# Side-chain replacements in an antibody Fv modelled against a methyl-accepting chemotaxis protein

Target sequence: MPDVKDVCQGPPRLSREDRDKIVSRIHSLLFWVGEVIPQDIVVGDRKVNLRDIVFDYIVRDSHTEEERREAETLARLLDDKIKEMEREIKHGDVTRAKACGLMNEARSLMRAVDELRSTSEKDDQIKYRELMGKVEDAKRWQEFLKEVR

Starting Fv: VH: DVQLQESGPSLVKPSQTLSLTCSVTGDSITSHRQSWIRKFPGNRLEYMGYVNFFGETRYNPSLKSRISITRDTSKNQYYLDLNSVTTEDTATYYCANKILEYWGQGTLVTVSA VL: DIVLTQSPATLSVTPGNSVSLSCRASQSVREHLHWYQQKSHESPRLLIKFISQSISGIPSRFSGSGSGTDFTLSINSVETEDFGMYFCQQNFKSPATFGGGTKLEIK

The predicted pose of the binder on its target:
């Protein structure tokens, strides 16, 4: 849904209040529409094709421990980059246009982090359900044994 | 279309370093895991190691003191260096990516005096 | 290292007949078992991934089954183009390993 008041419109100089509003938009799900995960990005001084990495991860049903570790490492590096962008918006010598550009970039990275972690959580849920099923089967067997003895 | 191609010398002397290049087209090496595999005479395949999308490496422990995998993202190439080779390193060397979905054509490297 | 043992080492078959190739892992590889075909003078070709998942462009006569440690590649109605080497491969635990291969040849 479009925002009826756009903090990204106005003079180049930002008030403290404007900066806080811009940063809060990075974390708002209400503004999640059409965000595009960037193709190339630099994290940890290394260029990665983020869109391909995220896509390859989310379309697969099964991941090894190494792949899950790599996904979480990427998610943490993206979190750090987002925090750097937030600090620059809050405290940096940036114009309104620059701050809103950083906000939009940070939101696209937030989507990437969410995709990576949501997919890993699905793997954990499957493992949890398998474990709980085994536990429940064991409980049913114990209850059966009690009834016949 | 994704294509991988190995290049390098076909003959290496014992004790020297075997150096190979994998050139990748149709895909970025910053998108996927890039691997080296070799096939010995007698049809035995050995997974040698990989470099991931970050540039981090993992090597087969049997080779870790001798193997180095590096990359150049600007050329979309990655490399194999195998030090201190012996005749037992004679094999066909392949590059491959992802879960070994795309393979190069392979290059026979002979180690002999 | 996880050892993958393939049997038989050589399988002779008359075209039109069906065959099954075995791969046994020394410990569980969960779903992370893949099958490759390699014909003479060619690179390996991915046939089946994750035990039983089909690959675009691979004939439907190839199928995979199994779980945990025991896996089977089945070829229904073998054709002359199917002769060559077949390898299983696991990438569940590092280092990834291959089986010793099964040679499929004309009887």
């Amino acid at each position: 849904m479009p925002d009826v008041k756009d903090v990204c419109q106005g003079p180049p100089r930002l008030s403290r209040e404007d900066r806080d509003k811009i940063v809060s938009r990075i974390h708002s799900l209400l503004f999640w529409v059409g965000e595009v995960i960037p193709q190339d990005i630099v994290v940890g001084d290394r260029k990665v094709n983020l869109r391909d990495i995220v896509f390859d991860y989310i379309v697969r049903d099964s991941h090894t421990e190494e792949e899950r570790r790599e996904a979480e490492t990427l998610a943490r590096l993206l979190d750090d980059k987002i925090k750097e962008m937030e600090r620059e918006i809050k405290h940096g010598d940036v114009t309104r246009a620059k701050a809103c550009g950083l906000m939009n970039e940070a939101r696209s990275l937030m989507r990437a982090v969410d995709e990576l972690r949501s997919t890993s959580e699905k793997d954990d849920q499957i493992k949890y359900r398998e474990l709980m099923g085994k536990v429940e089967d064991a409980k049913r067997w114990q209850e059966f044994l009690k009834e016949v003895r | 279309d994704v294509q991988l191609q190995e290049s390098g010398p076909s003959l290496v002397k014992p004790s020297q370093t075997l150096s190979l290049t994998c050139s990748v087209t149709g895909d970025s090496i910053t998108s996927h895991r890039q691997s080296w595999i070799r096939k010995f005479p007698g049809n035995r395949l050995e997974y040698m190691g990989y470099v991931n999308f970050f540039g981090e490496t993992r090597y087969n422990p049997s080779l870790k003191s001798r193997i180095s995998i590096t990359r150049d993202t600007s050329k979309n190439q990655y490399y194999l260096d195998l030090n201190s080779v012996t005749t037992e390193d004679t094999a066909t060397y392949y590059c491959a990516n992802k879960i070994l979905e795309y393979w190069g054509q392979g290059t026979l490297v002979t180690v002999s005096a | 290292d996880i050892v993958l043992t393939q049997s038989p080492a050589t399988l002779s078959v008359t075209p039109g007949n069906s065959v099954s190739l075995s791969c046994r892992a020394s410990q569980s590889v969960r779903e992370h078992l893949h099958w490759y075909q390699q014909k003479s003078h060619e690179s390996p070709r991915l046939l089946i991934k994750f035990i039983s998942q089909s690959i675009s462009g691979i004939p439907s006569r190839f199928s995979g089954s199994g779980s945990g440690t025991d896996f089977t590649l089945s070829i229904n109605s073998v054709e002359t183009e199917d002769f060559g080497m077949y390898f299983c491969q696991q990438n569940f635990k590092s280092p990834a390993t291959f089986g010793g291969g099964t040679k499929l040849e004309i009887k």

The target came from a methyl-accepting chemotaxis protein of Methanomassiliicoccales. The site comprised a strand (Arg46 to Asn49), a helix bearing Asp52, Ile53 and Asp56, a loop (Arg60 to Thr64), and a further helix on which Glu66, Arg69 and Glu70 lay beside Ala71, Thr73, Leu74 and Leu77.

Binder residues are marked HC (heavy chain) or LC (light chain), and unmarked residues belong to the target. Numbering is sequential along each chain and follows no antibody scheme. Every structure and binding outcome described here came from computation rather than experiment.

## 1. HC p.Arg58Lys

The CDR-H2 replacement HC p.Arg58Lys was predicted to leave binding essentially unchanged. Like arginine, lysine rested against Glu66 and formed a salt bridge with it. The close approach to the similarly charged Arg69 disappeared without evident benefit, and the starting Fv remained the parent sequence.

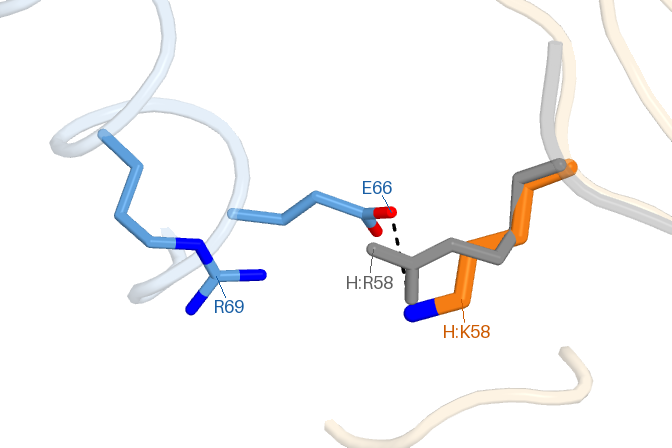
HC p.Arg58Lys beside Glu66 and Arg69, with the old side chain gray, the new one orange and target residues blue. In every panel, a dashed line is a polar contact in that particular model; only those that persist from model to model count as bonds in the text.

## 2. HC p.Arg58Tyr

HC p.Arg58Tyr was predicted to weaken binding and was discarded. Tyrosine lost the Glu66 salt bridge and found no stable partner, while HC Thr30 and HC Ser31 also lost contacts. Together with step 1, this suggested that a positive charge facing Glu66 mattered.

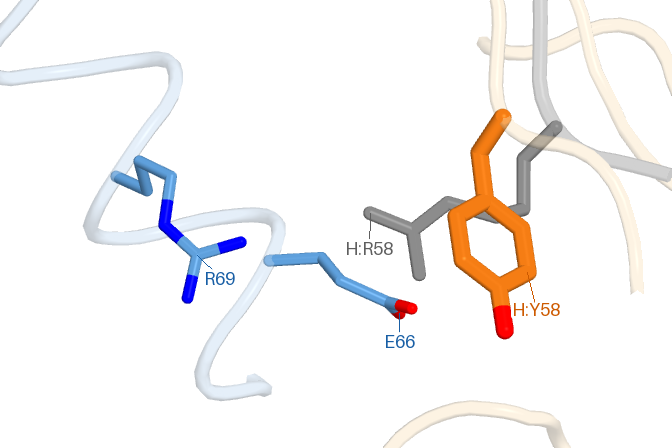
HC p.Arg58Tyr with target Glu66 and Arg69.

## 3. LC p.Phe92Gln

In CDR-L3, LC p.Phe92Gln was predicted to strengthen binding, and it entered the parent sequence. Both side chains merely grazed Thr64, so direct contacts did not explain the gain. A hydrogen bond that appeared between LC Glu31 and Ser62 had also appeared, without benefit, in step 1.

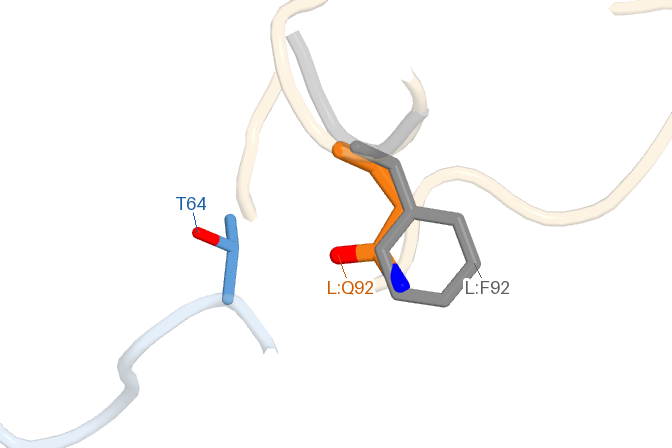
LC p.Phe92Gln beside target Thr64.

## 4. HC p.Ile29Val/p.Phe53Lys/p.Glu56Asp

The combination HC p.Ile29Val/p.Phe53Lys/p.Glu56Asp was predicted to weaken binding greatly and was rejected. The variant could not be placed reliably on the target. Previously, HC Phe53 had lain against Ile53 and Glu70, HC Glu56 had paired with Arg69, and HC Ile29 had made no lasting contact. Losing the aromatic ring was a plausible cause, but no replacement was isolated.

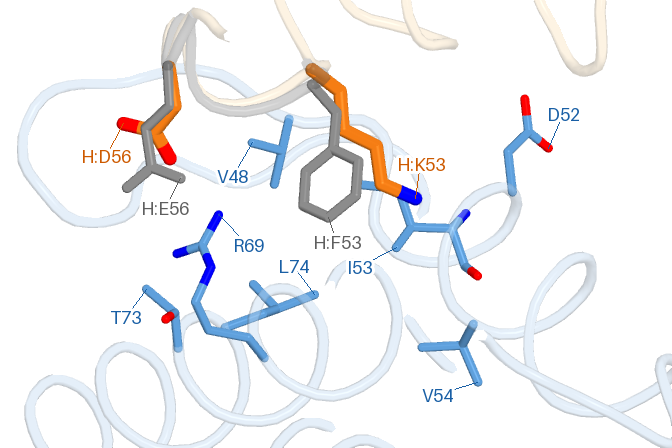
HC p.Phe53Lys/p.Glu56Asp laid onto the earlier pose, near target Ile53, Arg69 and Leu74.

## 5. HC p.Phe54Gly

Predicted binding weakened sharply with HC p.Phe54Gly, which was not retained. Phenylalanine had covered a largely nonpolar patch formed by Val48, Thr73, Leu74 and Leu77, and the glycine variant yielded no dependable complex. Removing the side chain probably uncovered that patch and may also have loosened CDR-H2.

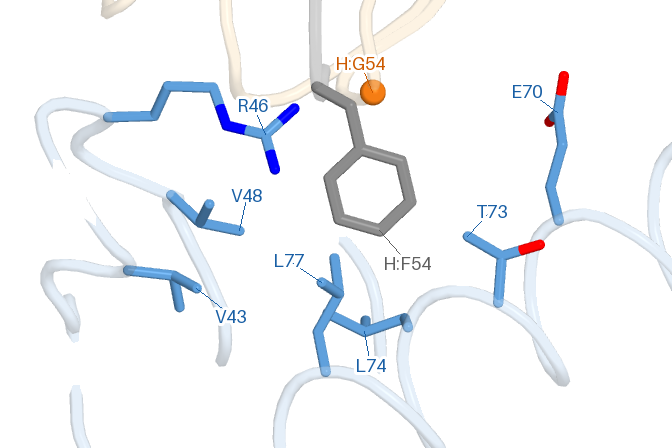
HC p.Phe54Gly among target Val48, Thr73, Leu74 and Leu77.

## 6. HC p.Phe53Leu

HC p.Phe53Leu was predicted to weaken binding severely, so the parent sequence stood. Leucine still met Ile53 but no longer reached Glu70, and HC Thr30 lost its packing against Lys47 and Val48. Hydrophobicity alone appeared insufficient here; the broad, flat ring seemed to matter.

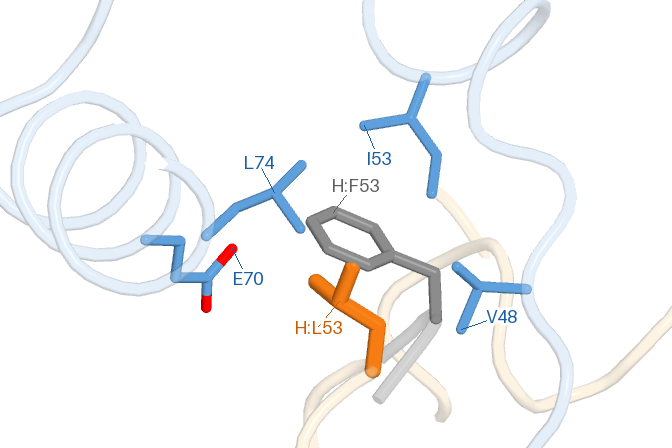
HC p.Phe53Leu with target Val48, Ile53, Glu70 and Leu74.

## 7. HC p.Phe54Leu

HC p.Phe54Leu was predicted to strengthen binding and was carried forward. Leucine kept the hydrogen bond from its backbone to Arg46 and the contact with Thr73, but gave up Val48, Leu74 and Leu77. This reduced packing did not explain the improvement, although a smaller nonpolar side chain may have fitted more easily.

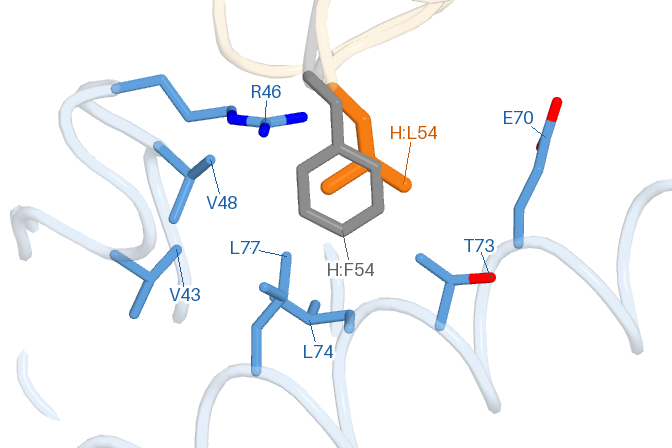
HC p.Phe54Leu near target Arg46, Val48, Thr73, Leu74 and Leu77.

## 8. LC p.Arg30Lys

In CDR-L1, LC p.Arg30Lys made little difference to predicted binding and was not adopted. Arginine had formed hydrogen bonds to Ser62 and the His63 backbone, whereas lysine had no persistent partner. Those bonds apparently contributed little, perhaps because water could substitute for them.

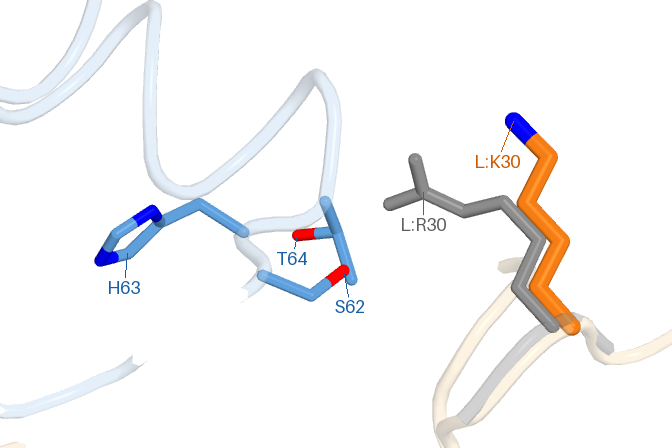
LC p.Arg30Lys beside target Ser62, His63 and Thr64.

## 9. HC p.His32Gly/HC p.Phe53Tyr/LC p.Ser94Glu

The combination HC p.His32Gly/HC p.Phe53Tyr/LC p.Ser94Glu was predicted to strengthen binding and gave the new parent sequence. HC Tyr53 preserved the ring's packing against Ile53, Glu70 and Leu74 and added hydrogen bonds to the backbone of Glu70 and Ala71. HC Gly32 gave up histidine's hydrogen bond to Asp56, and LC Glu94 only brushed Glu66, where serine had made no lasting contact. HC Ser31 and HC Tyr50 also lost hydrogen bonds. The new hydroxyl offered a plausible explanation, but the gain could be assigned only to the replacements together.

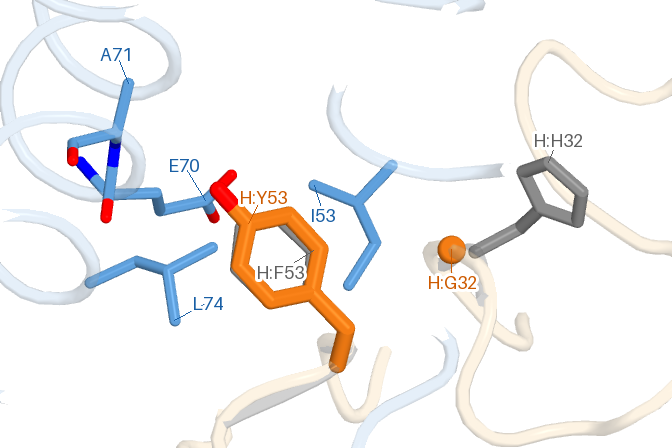
HC p.His32Gly/p.Phe53Tyr, with the old binder laid onto the new pose, near target Ile53, Glu70, Ala71 and Leu74.

## 10. HC p.Tyr53Ser

With HC p.Tyr53Ser, binding was predicted to weaken greatly, and tyrosine was kept. Serine touched Ile53 but lost the contacts with Glu70, Ala71 and Leu74. Hydrogen bonds regained by HC Ser31 did not compensate. A hydroxyl seemed of little use without a ring to position it and fill the intervening space.

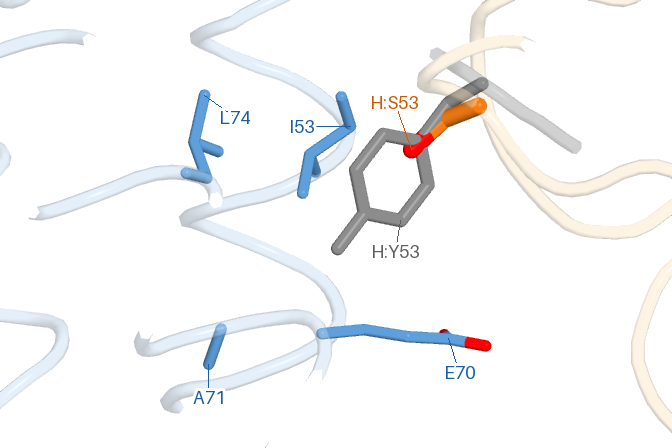
HC p.Tyr53Ser with target Ile53, Glu70, Ala71 and Leu74.

## 11. HC p.Ser31Tyr

The CDR-H1 replacement HC p.Ser31Tyr was predicted to weaken binding and was dropped. Tyrosine retained serine's contacts with Asn49 and Asp52 and extended to Ile53 and Asp56. However, HC Thr30 and HC Tyr53 lost hydrogen bonds to the backbone of Asn49 and Glu70, respectively, while HC Glu56 and LC Glu94 came near target glutamates. The added bulk may have disturbed neighbouring interactions.

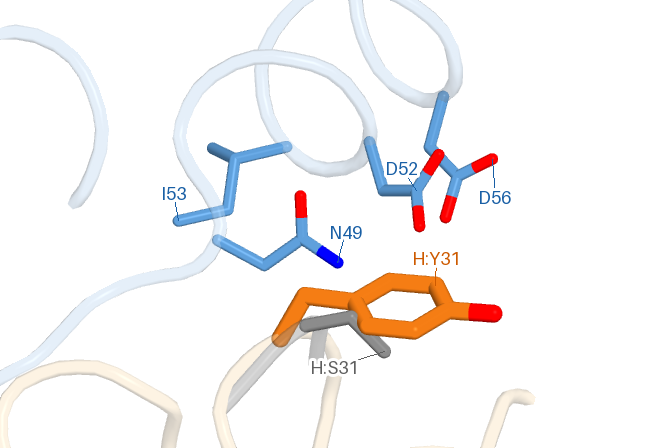
HC p.Ser31Tyr beside target Asn49, Asp52, Ile53 and Asp56.

## 12. HC p.Tyr53Ile

HC p.Tyr53Ile greatly weakened predicted binding, leaving the parent sequence in place. The new side chain reached only target Ile53, and HC Leu54 lost its contact with Glu70. As in step 6, a branched aliphatic group apparently could not stand in for the ring.

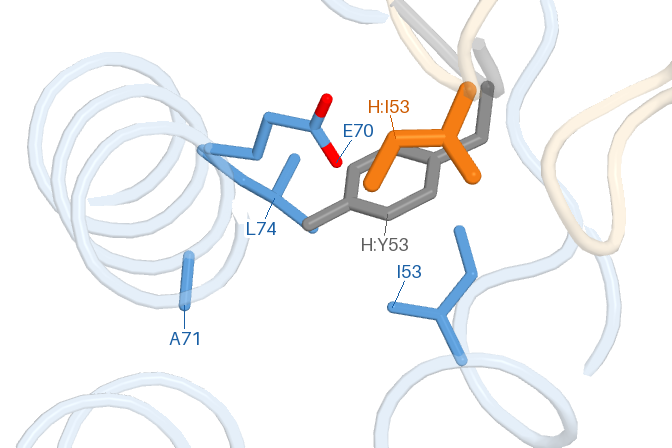
HC p.Tyr53Ile among target Ile53, Glu70, Ala71 and Leu74.

## 13. HC p.Leu54Ser

For HC p.Leu54Ser, the prediction was much weaker binding, so leucine stayed. It had rested against Glu70, Thr73 and Leu74, whereas serine gave no trustworthy arrangement of the complex. Alongside the glycine result, this pointed to a need for nonpolar bulk.

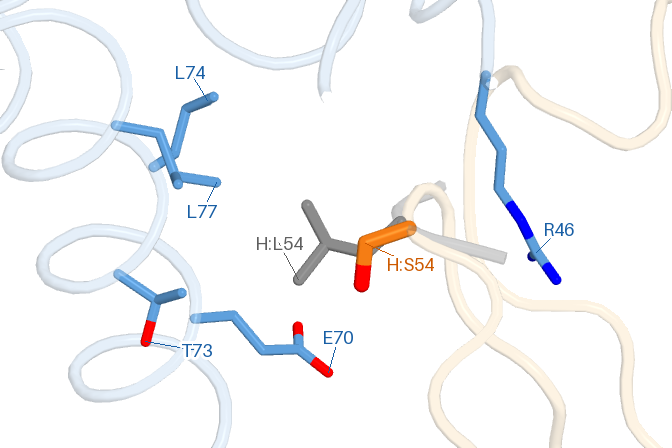
HC p.Leu54Ser near target Glu70, Thr73 and Leu74.

## 14. HC p.Tyr53Asp

HC p.Tyr53Asp was predicted to weaken binding severely and was set aside. No reliable binding geometry emerged. Aspartate presumably sacrificed the ring's packing and hydrogen bonds while bringing a negative charge towards Glu70 and the nonpolar Ile53 and Leu74.

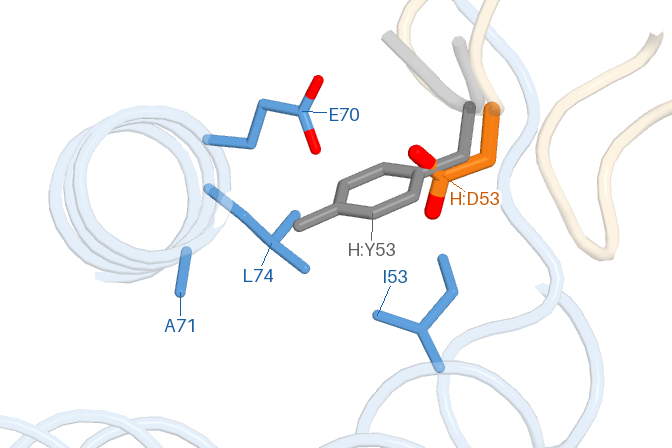
HC p.Tyr53Asp laid onto the earlier pose, with target Ile53, Glu70, Ala71 and Leu74.

## 15. LC p.His32Tyr

In CDR-L1, LC p.His32Tyr was predicted to weaken binding greatly and was not kept. Histidine had hydrogen-bonded to Ser62 and nestled against the loop from Ser62 to Thr64. Tyrosine lost Ser62 and bonded instead to Lys127 and the His63 backbone. The Fv shifted, and the salt bridge between HC Lys98 and Asp56 was lost. The larger ring probably could not fit without displacing other parts of the interface.

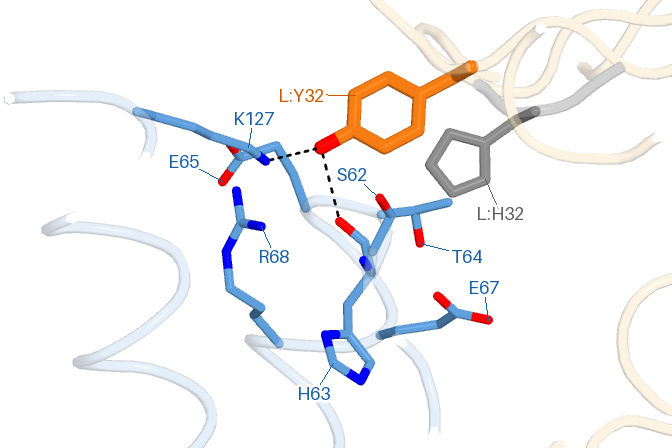
LC p.His32Tyr beside target Ser62, His63, Thr64 and Lys127.

## The resulting design and the preferences of the site

Best sequence overall: VH: DVQLQESGPSLVKPSQTLSLTCSVTGDSITSGRQSWIRKFPGNRLEYMGYVNYLGETRYNPSLKSRISITRDTSKNQYYLDLNSVTTEDTATYYCANKILEYWGQGTLVTVSA VL: DIVLTQSPATLSVTPGNSVSLSCRASQSVREHLHWYQQKSHESPRLLIKFISQSISGIPSRFSGSGSGTDFTLSINSVETEDFGMYFCQQNQKEPATFGGGTKLEIK

This Fv carried HC p.His32Gly/p.Phe53Tyr/p.Phe54Leu and LC p.Phe92Gln/p.Ser94Glu. Its interface was modelled with confidence, and it was predicted to bind far more strongly than the starting Fv.

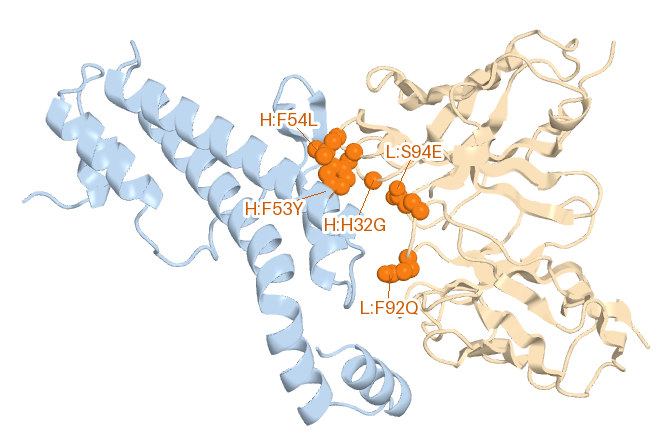
The final complex, with the target pale blue, the binder pale orange and side chains differing from the start as orange spheres.

The predictions favoured an interface centred on CDR-H2. HC position 53 called for an aromatic ring against Ile53, Glu70 and Leu74, with tyrosine also able to bond to the helix backbone. HC position 54 called for a substantial nonpolar side chain near Thr73, with leucine preferred to phenylalanine. Around this core, the models favoured arginine or lysine at HC 58 facing Glu66, histidine at LC 32 against the Ser62 loop, and glutamine over phenylalanine at LC 92. Salt bridges from HC Arg33 to Glu70, HC Glu56 to Arg69 and HC Lys98 to Asp56 were present but never tested individually.

The predictions argued against aliphatic, small or acidic residues at HC 53, glycine or serine at HC 54, and tyrosine at HC 58. They also disfavoured tyrosine at HC 31 and LC 32, where new contacts came at the expense of existing ones.